Interviewer: The target is the bacterial nitrogen fixation protein NifX: MRVGFATTDNILINDHFGWAKNFAIYEINFDGFNFLENRCFEEDDEEEEFNKIDKKIDALKDLKIIFVGNIGGVAAARVVKSGIHPIRSKPGDTIEGVMESLKAVLSKNPPPWLKKIIIKENAAAGRSV

The starting minibinder is: MEVVILELPPEYPLSNVELNVQFIESLGIVLQPDGIVSITPLPPKRDKNGYITALIFKVRAKDAERAMRALRKMLRFYGYTRFSLRPAPDNN

Modelled complex:
């Protein structure tokens, strides 16, 4: 599955979803995780807020989880509607720390919300695996 | 402002508990359009040996009944089956 991080420095999870210019994208599975890319976003001050949110969500809809320093309630609800699970990180949380925690949890018995995402991911892929 | 108490079983090991708490807190943001202001952790319930037996959250909302309906639906969607929601006096 793919996860994304709102980050200004590819180290800290420190940016607001609505104005983040960069998301660091990772892939994670039972064998481990790896960095994929940075996804960059331009600000357009003339565009309506909902259009900006929708464009960002569309560009991120291959992700299952996003970690952000902050996110507004309207944006968060729309992100969830698109099948992406937003998590607000604590100040000082690092991408590496979160990725190691996810790896540890996925190798064991993940919590209900994460189990649900894994089951839905398998079903969405249409696999009879 | 109204208050709801959310109680959940822990999901050991401890690393799961921490991720679970973070997820529940983030639902407080997701459900702001449904009138939830915040979800914040309270001290967990513990047994005599100090092991956590329940996670406790304070849910602040404009309308407790509406908040409980929205939160119950969202928790069930994410696969939570053993939780309780009860209105509580505002302690402000």
């Amino acid at each position: 599955m793919r996860v994304g991080f709102a980050t200004t420095d590819n180290i800290l999870i420190n940016d607001h979803f609505g104005w983040a210019k960069n998301f660091a994208i990772y892939e994670i599975n039972f064998d481990g995780f790896n960095f994929l890319e940075n996804r960059c976003f331009e600000e357009d001050d003339e565009e309506e807020e909902f259009n900006k949110i929708d464009k960002k969500i569309d560009a991120l809809k291959d992700l299952k989880i996003i970690f952000v320093g902050n996110i507004g309630g309207v944006a968060a609800a729309r992100v969830v509607k698109s099948g992406i699970h937003p998590i607000r990180s604590k100040p000082g949380d690092t991408i590496e720390g979160v990725m190691e925690s996810l790896k540890a949890v996925l190798s064991k018995n993940p919590p209900p919300w994460l189990k649900k995402i894994i089951i839905k991911e398998n079903a969405a892929a249409g696999r009879s695996v | 402002m109204e208050v709801v108490i959310l109680e959940l079983p822990p999901e050991y090991p401890l690393s799961n508990v921490e991720l679970n708490v973070q997820f529940i807190e983030s639902l407080g943001i997701v459900l702001q359009p449904d009138g939830i202001v915040s979800i914040t952790p309270l001290p967990p319930k513990r047994d005599k040996n100090g092991y956590i037996t329940a996670l406790i959250f304070k849910v602040r909302a404009k309308d407790a009944e509406r908040a409980m309906r929205a939160l119950r639906k969202m928790l069930r969607f994410y696969g939570y089956t053993r939780f309780s929601l009860r209105p509580a006096p505002d302690n402000n």

Designer: All structures and effects on binding here are computed, not measured.

Interviewer: The first candidate changes the binder's F to R at position 23 and Y to W at position 78. What happens?

Designer: Predicted binding is greatly reduced. In the starting design, our reference, F23 in helix 1 rests against the target's I87 and W113, while Y78 in helix 2 meets its H85 and W113. A charge may suit that greasy patch poorly, but the candidate cannot be placed reliably.

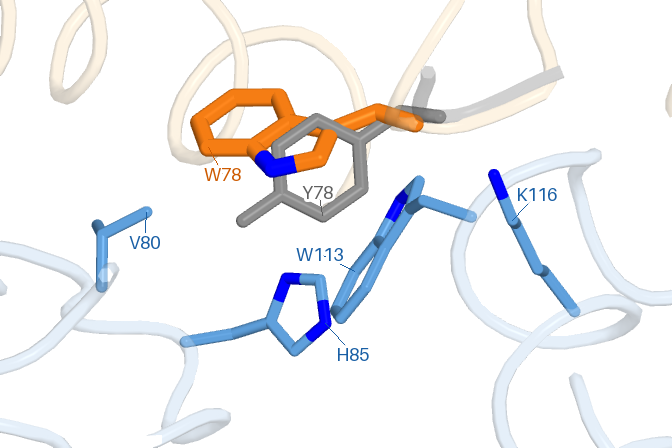
Y to W at position 78, old side chain gray and new orange, with target H85 and W113 in blue. Throughout, dashed lines are the polar contacts of just the one model drawn; the text goes by what most predictions agree on, which may be fewer bonds.

Interviewer: And F to D at position 23, with P to S at position 33?

Designer: This is expected to be a much weaker binder. Its placement is uncertain, but it removes both the F23 ring and a loop proline that lies against the target's G73 and A77. Either loss could matter.

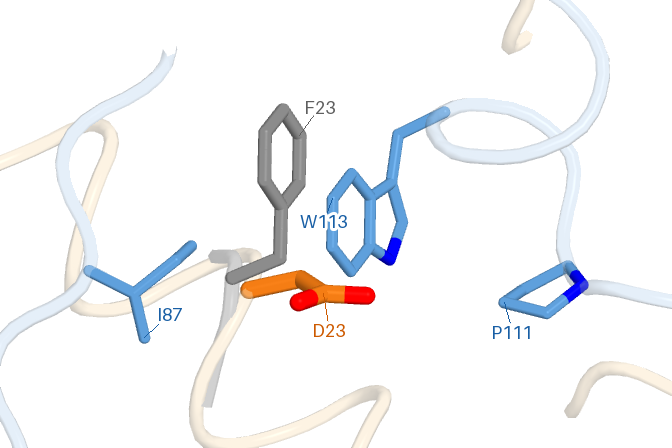
F to D at position 23, overlaid on the earlier pose, near target I87 and W113.

Interviewer: What about E to Y at position 25 and Y to F at position 78?

Designer: Predicted affinity is lower. E25 only grazes the target's K90, while phenylalanine lacks the hydroxyl available to Y78 for its hydrogen bond with target H85. Without a dependable pose, the cause stays open.

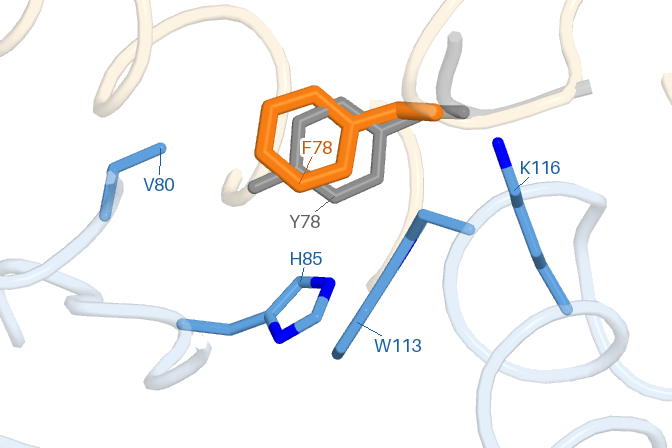
Y to F at position 78, near target H85 and W113.

Interviewer: And Y to H at position 78 alone?

Designer: Predicted binding is improved, making this the reference. The smaller ring still hydrogen-bonds to the target's H85 but stops packing against H85 and W113, and binder V30 gains contact with target A76. These shifts don't clearly explain the gain.

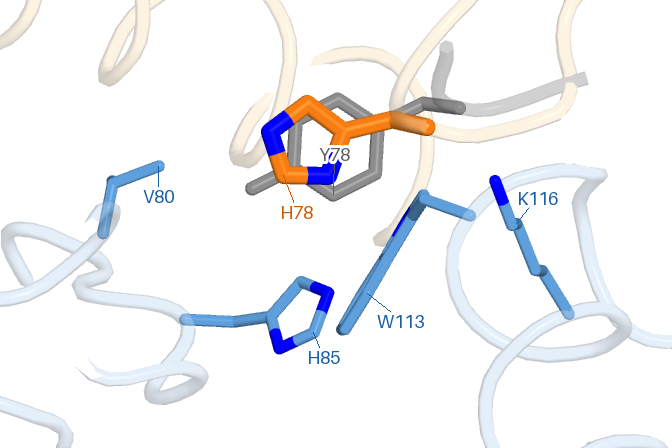
Y to H at position 78, near target H85 and W113.

Interviewer: What does Q to L at position 22 do?

Designer: It lowers predicted affinity. In helix 1, glutamine brushes the target's I87 and D93, whereas leucine leans on its K90. A polar side chain may suit those charged neighbours better.

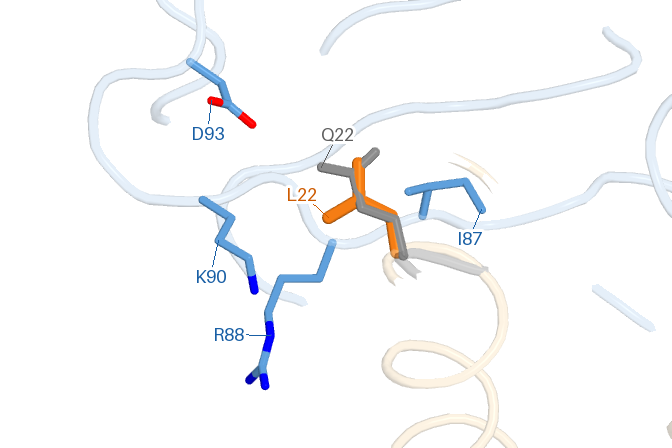
Q to L at position 22, near target I87, K90 and D93.

Interviewer: And F to T at position 23?

Designer: Predicted binding is reduced. The ring touches the target's H85 and W113, while threonine keeps only W113, adding a hydrogen bond to it. That apparently cannot replace a broad hydrophobic surface.

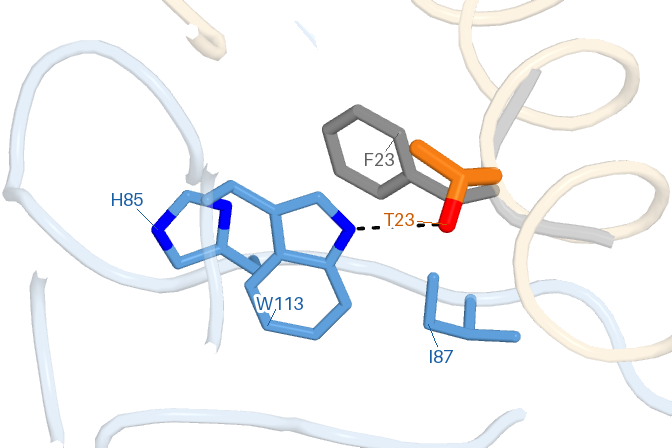
F to T at position 23, near target H85, I87 and W113.

Interviewer: How about Q to L at position 32?

Designer: Predicted affinity is far lower. This loop glutamine lies against the target's G73, and with leucine no reliable complex emerges. The exposed backbone at a glycine plausibly prefers a polar partner.

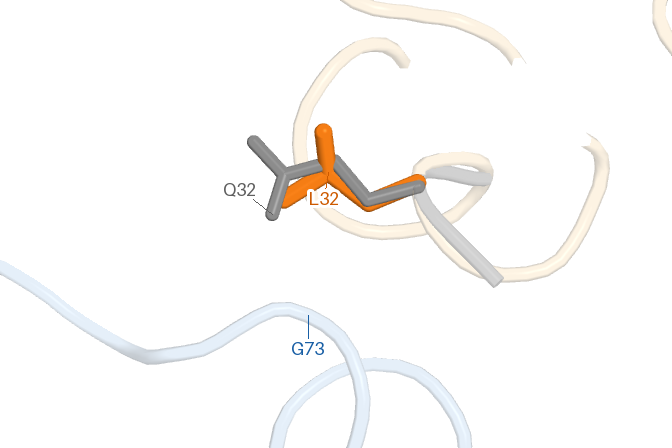
Q to L at position 32, near target G73.

Interviewer: Take P to M at position 10, L to V at position 14, V to S at position 17 and H to Y at position 78.

Designer: That is expected to be a stronger binder, and becomes the reference. The three loop positions make no lasting target contact before or after. Y78 keeps the hydrogen bond to target H85, regains packing on H85 and W113, and bonds backbone to backbone with W113. Binder E11 also gains a salt bridge to target K115. Since histidine fared better earlier, the loop changes may help indirectly.

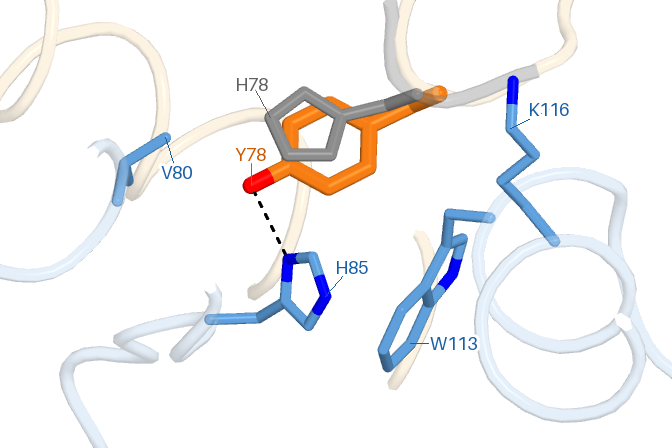
H to Y at position 78, near target H85 and W113.

Interviewer: Next, Y to I at position 12, L to K at position 19, R to I at position 76 and Y to V at position 78?

Designer: Predicted binding is sharply reduced, with no trustworthy pose. In the reference, Y12 bonds to the target's N109 backbone, R76 skims its K116, and L19 nestles against its F67, L102 and W113. Burying lysine there could be costly, though no change is isolated.

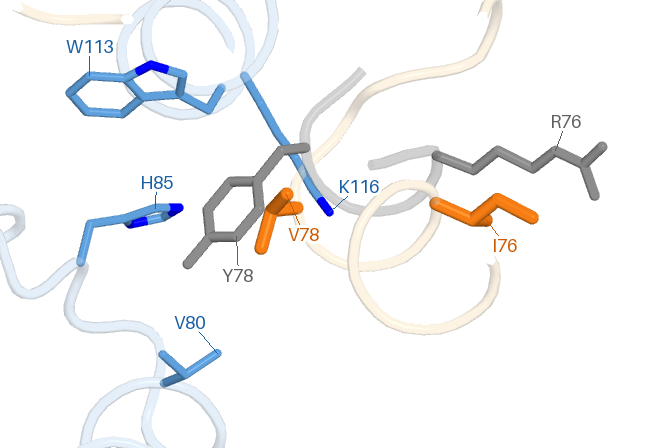
Y to V at position 78 and R to I at position 76, near target H85, W113 and K116.

Interviewer: What of Y to S at position 12, Q to Y at position 22, S to Y at position 26 and P to R at position 33?

Designer: A much weaker binder is expected. In the reference, Q22 hydrogen-bonds to the target's D93, and S26 to its R88 backbone. Two tyrosines might crowd this stretch, but the new arrangement is uncertain.

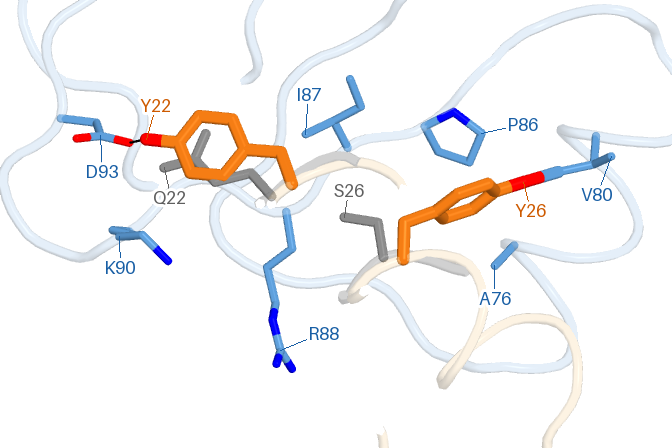
Q to Y at position 22 and S to Y at position 26, near target I87, R88 and D93.

Interviewer: And E to L at position 11, E to I at position 18, N to D at position 20 and I to K at position 29?

Designer: Predicted affinity is much lower, and the pose is unresolved. The changes remove the glutamates that pair with the target's K115 and K90, and alter the asparagine bonded to its W113. Lysine also replaces an isoleucine nestled against target I71 and R88, where that arginine might repel it.

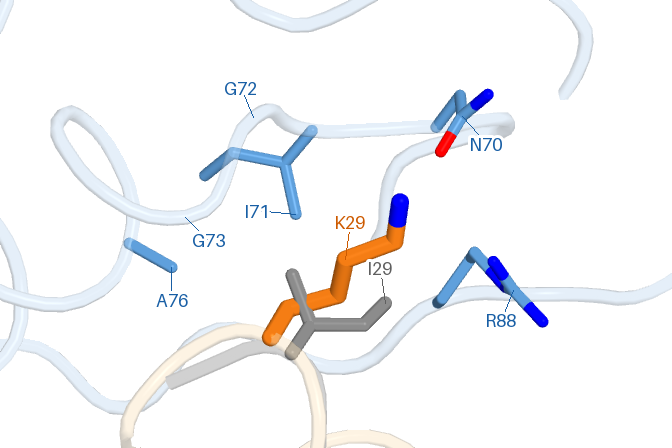
I to K at position 29, near target I71 and R88.

Interviewer: Consider E to A at position 18, L to K at position 19, S to E at position 26 and Y to E at position 78.

Designer: Predicted binding is greatly reduced, without a credible placement. Alanine cannot form the salt bridge to target K90, and charges replace three side chains that sit against largely nonpolar surface, including target F67, I87 and W113. Any of these could contribute.

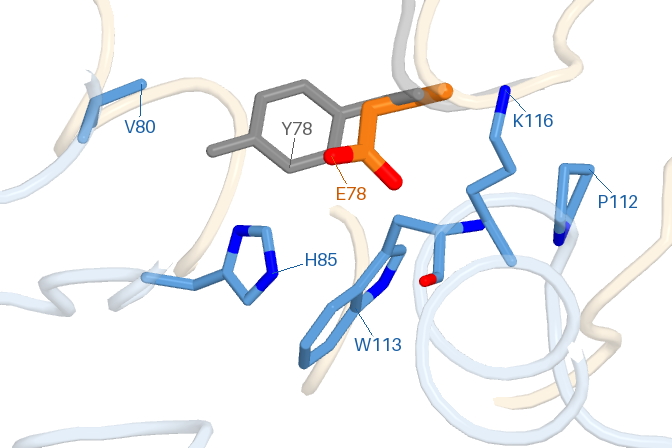
Y to E at position 78, overlaid on the earlier pose, near target H85 and W113.

Interviewer: How do E to R at position 25 and F to V at position 77 fare?

Designer: Predicted affinity is lower. Either residue at position 25 only grazes target K90, though arginine brings a like charge. V77 loses the backbone hydrogen bond from F77 to target K116, perhaps because valine favors helices less.

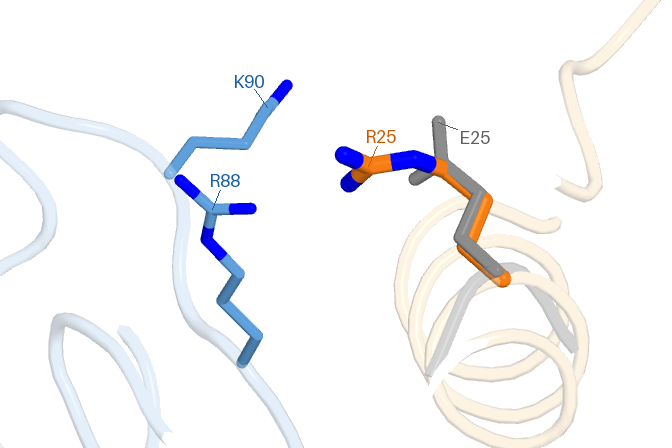
E to R at position 25, near target R88 and K90.

Interviewer: And E to M at position 11, Y to E at position 12, L to R at position 19 and Y to W at position 78?

Designer: This is expected to be a far weaker binder. The loop loses its links to the target's K115 and N109, and R19 trades hydrophobic packing for a hydrogen bond to target S101. W78 reaches further, to target K116 and I117, but broader contact there doesn't rescue the combination.

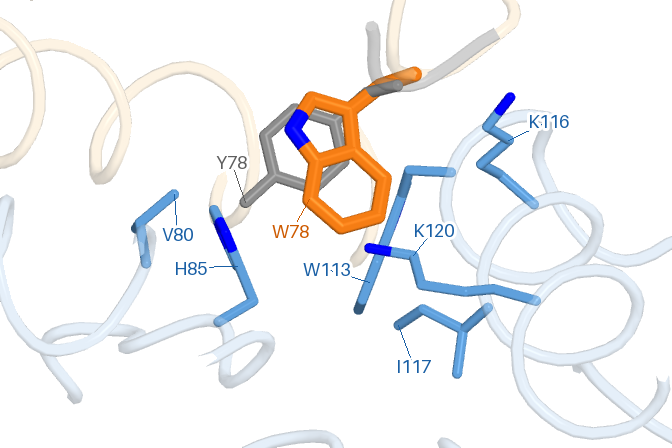
Y to W at position 78, near target H85, W113, K116 and I117.

Interviewer: What about Y to E at position 12, V to E at position 21, P to K at position 33 and M to R at position 74?

Designer: Predicted binding is steeply reduced, leaving the pose in doubt. In the reference, Y12 and P33 touch the target's N109 and G73. V21 and M74 have no consistent target contact, so charges there might instead disturb the binder's own fold.

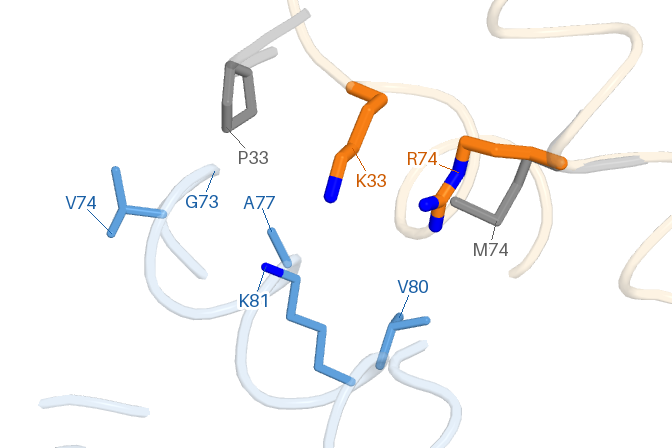
P to K at position 33 and M to R at position 74, overlaid on the earlier pose, near target G73, A77 and V80.

Interviewer: And E to D at position 18, with I to M at position 29?

Designer: Predicted affinity is far lower. Methionine keeps isoleucine's contacts with the target's I71 and R88, but aspartate loses the salt bridge to its K90. The shorter acid may not reach, although the two changes aren't separated.

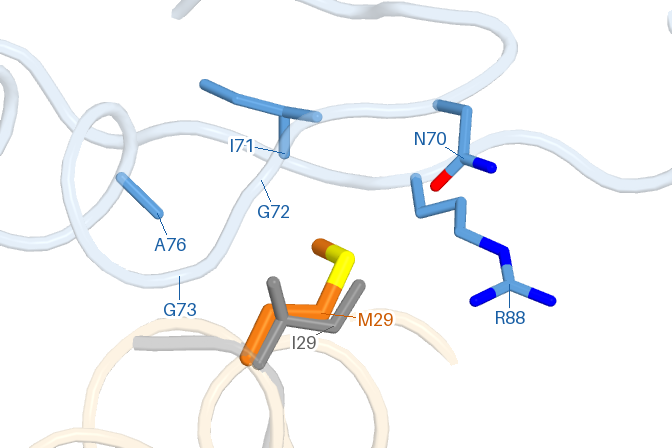
I to M at position 29, near target I71 and R88.

Interviewer: How about V to W at position 30 and Y to L at position 78?

Designer: Predicted binding is improved, and both changes are kept. In helix 1, V30 touches the target's A76 and V80, whereas W30 spreads across its V80, H85 and P86 and hydrogen-bonds to the P86 backbone. L78 gives up target H85 but retains the packing and backbone bond with W113. Tryptophan may cover surface that tyrosine vacates, so the credit belongs to the pair.

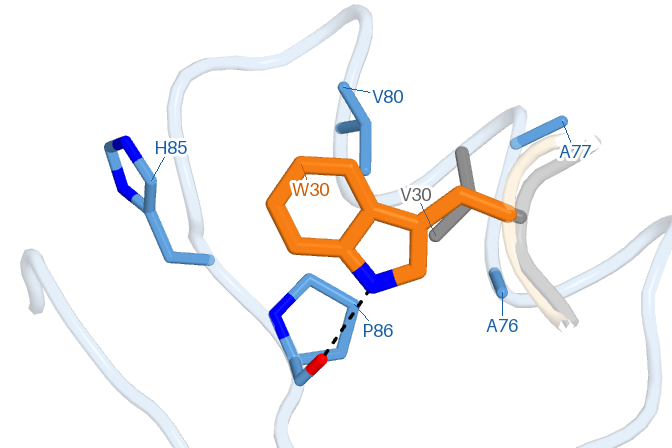
V to W at position 30, near target V80, H85 and P86.

Interviewer: Which design comes out best overall?

Designer: That last candidate, with predicted binding far better than the start: MEVVILELPMEYPVSNSELNVQFIESLGIWLQPDGIVSITPLPPKRDKNGYITALIFKVRAKDAERAMRALRKMLRFLGYTRFSLRPAPDNN

It carries P to M at position 10, L to V at position 14, V to S at position 17, V to W at position 30 and Y to L at position 78.

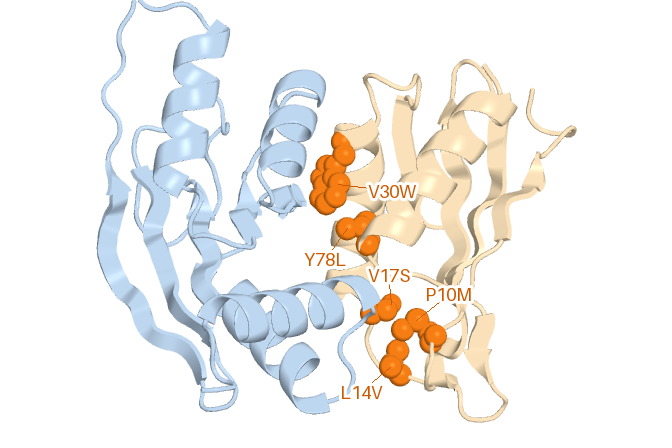
The final complex, target pale blue and binder pale orange, with side chains that differ from the start as orange spheres.

Interviewer: So what does this target want from a binder?

Designer: The predictions favor a hydrophobic face on helix 1: L19 against the target's F67, L102 and V105, F23 against its H85, I87 and W113, I29 against its I71 and R88, and W30 over its V80, H85 and P86. Binder L78 and Y80 also cover target W113, though the best residue at position 78 seems to depend on the rest of the design.

Around that core, they favor glutamates at positions 11 and 18 for the target's K115 and K90, and polar N20, Q22, S26 and Q32 for hydrogen bonds to its W113, D93, R88 backbone and G73 backbone, respectively.

Single changes argue against leucine at position 22 or 32 and threonine at 23. Combined changes suggest, less certainly, avoiding charges at 19, 23, 29 and 78, bulk at 26, and a shorter acid at 18.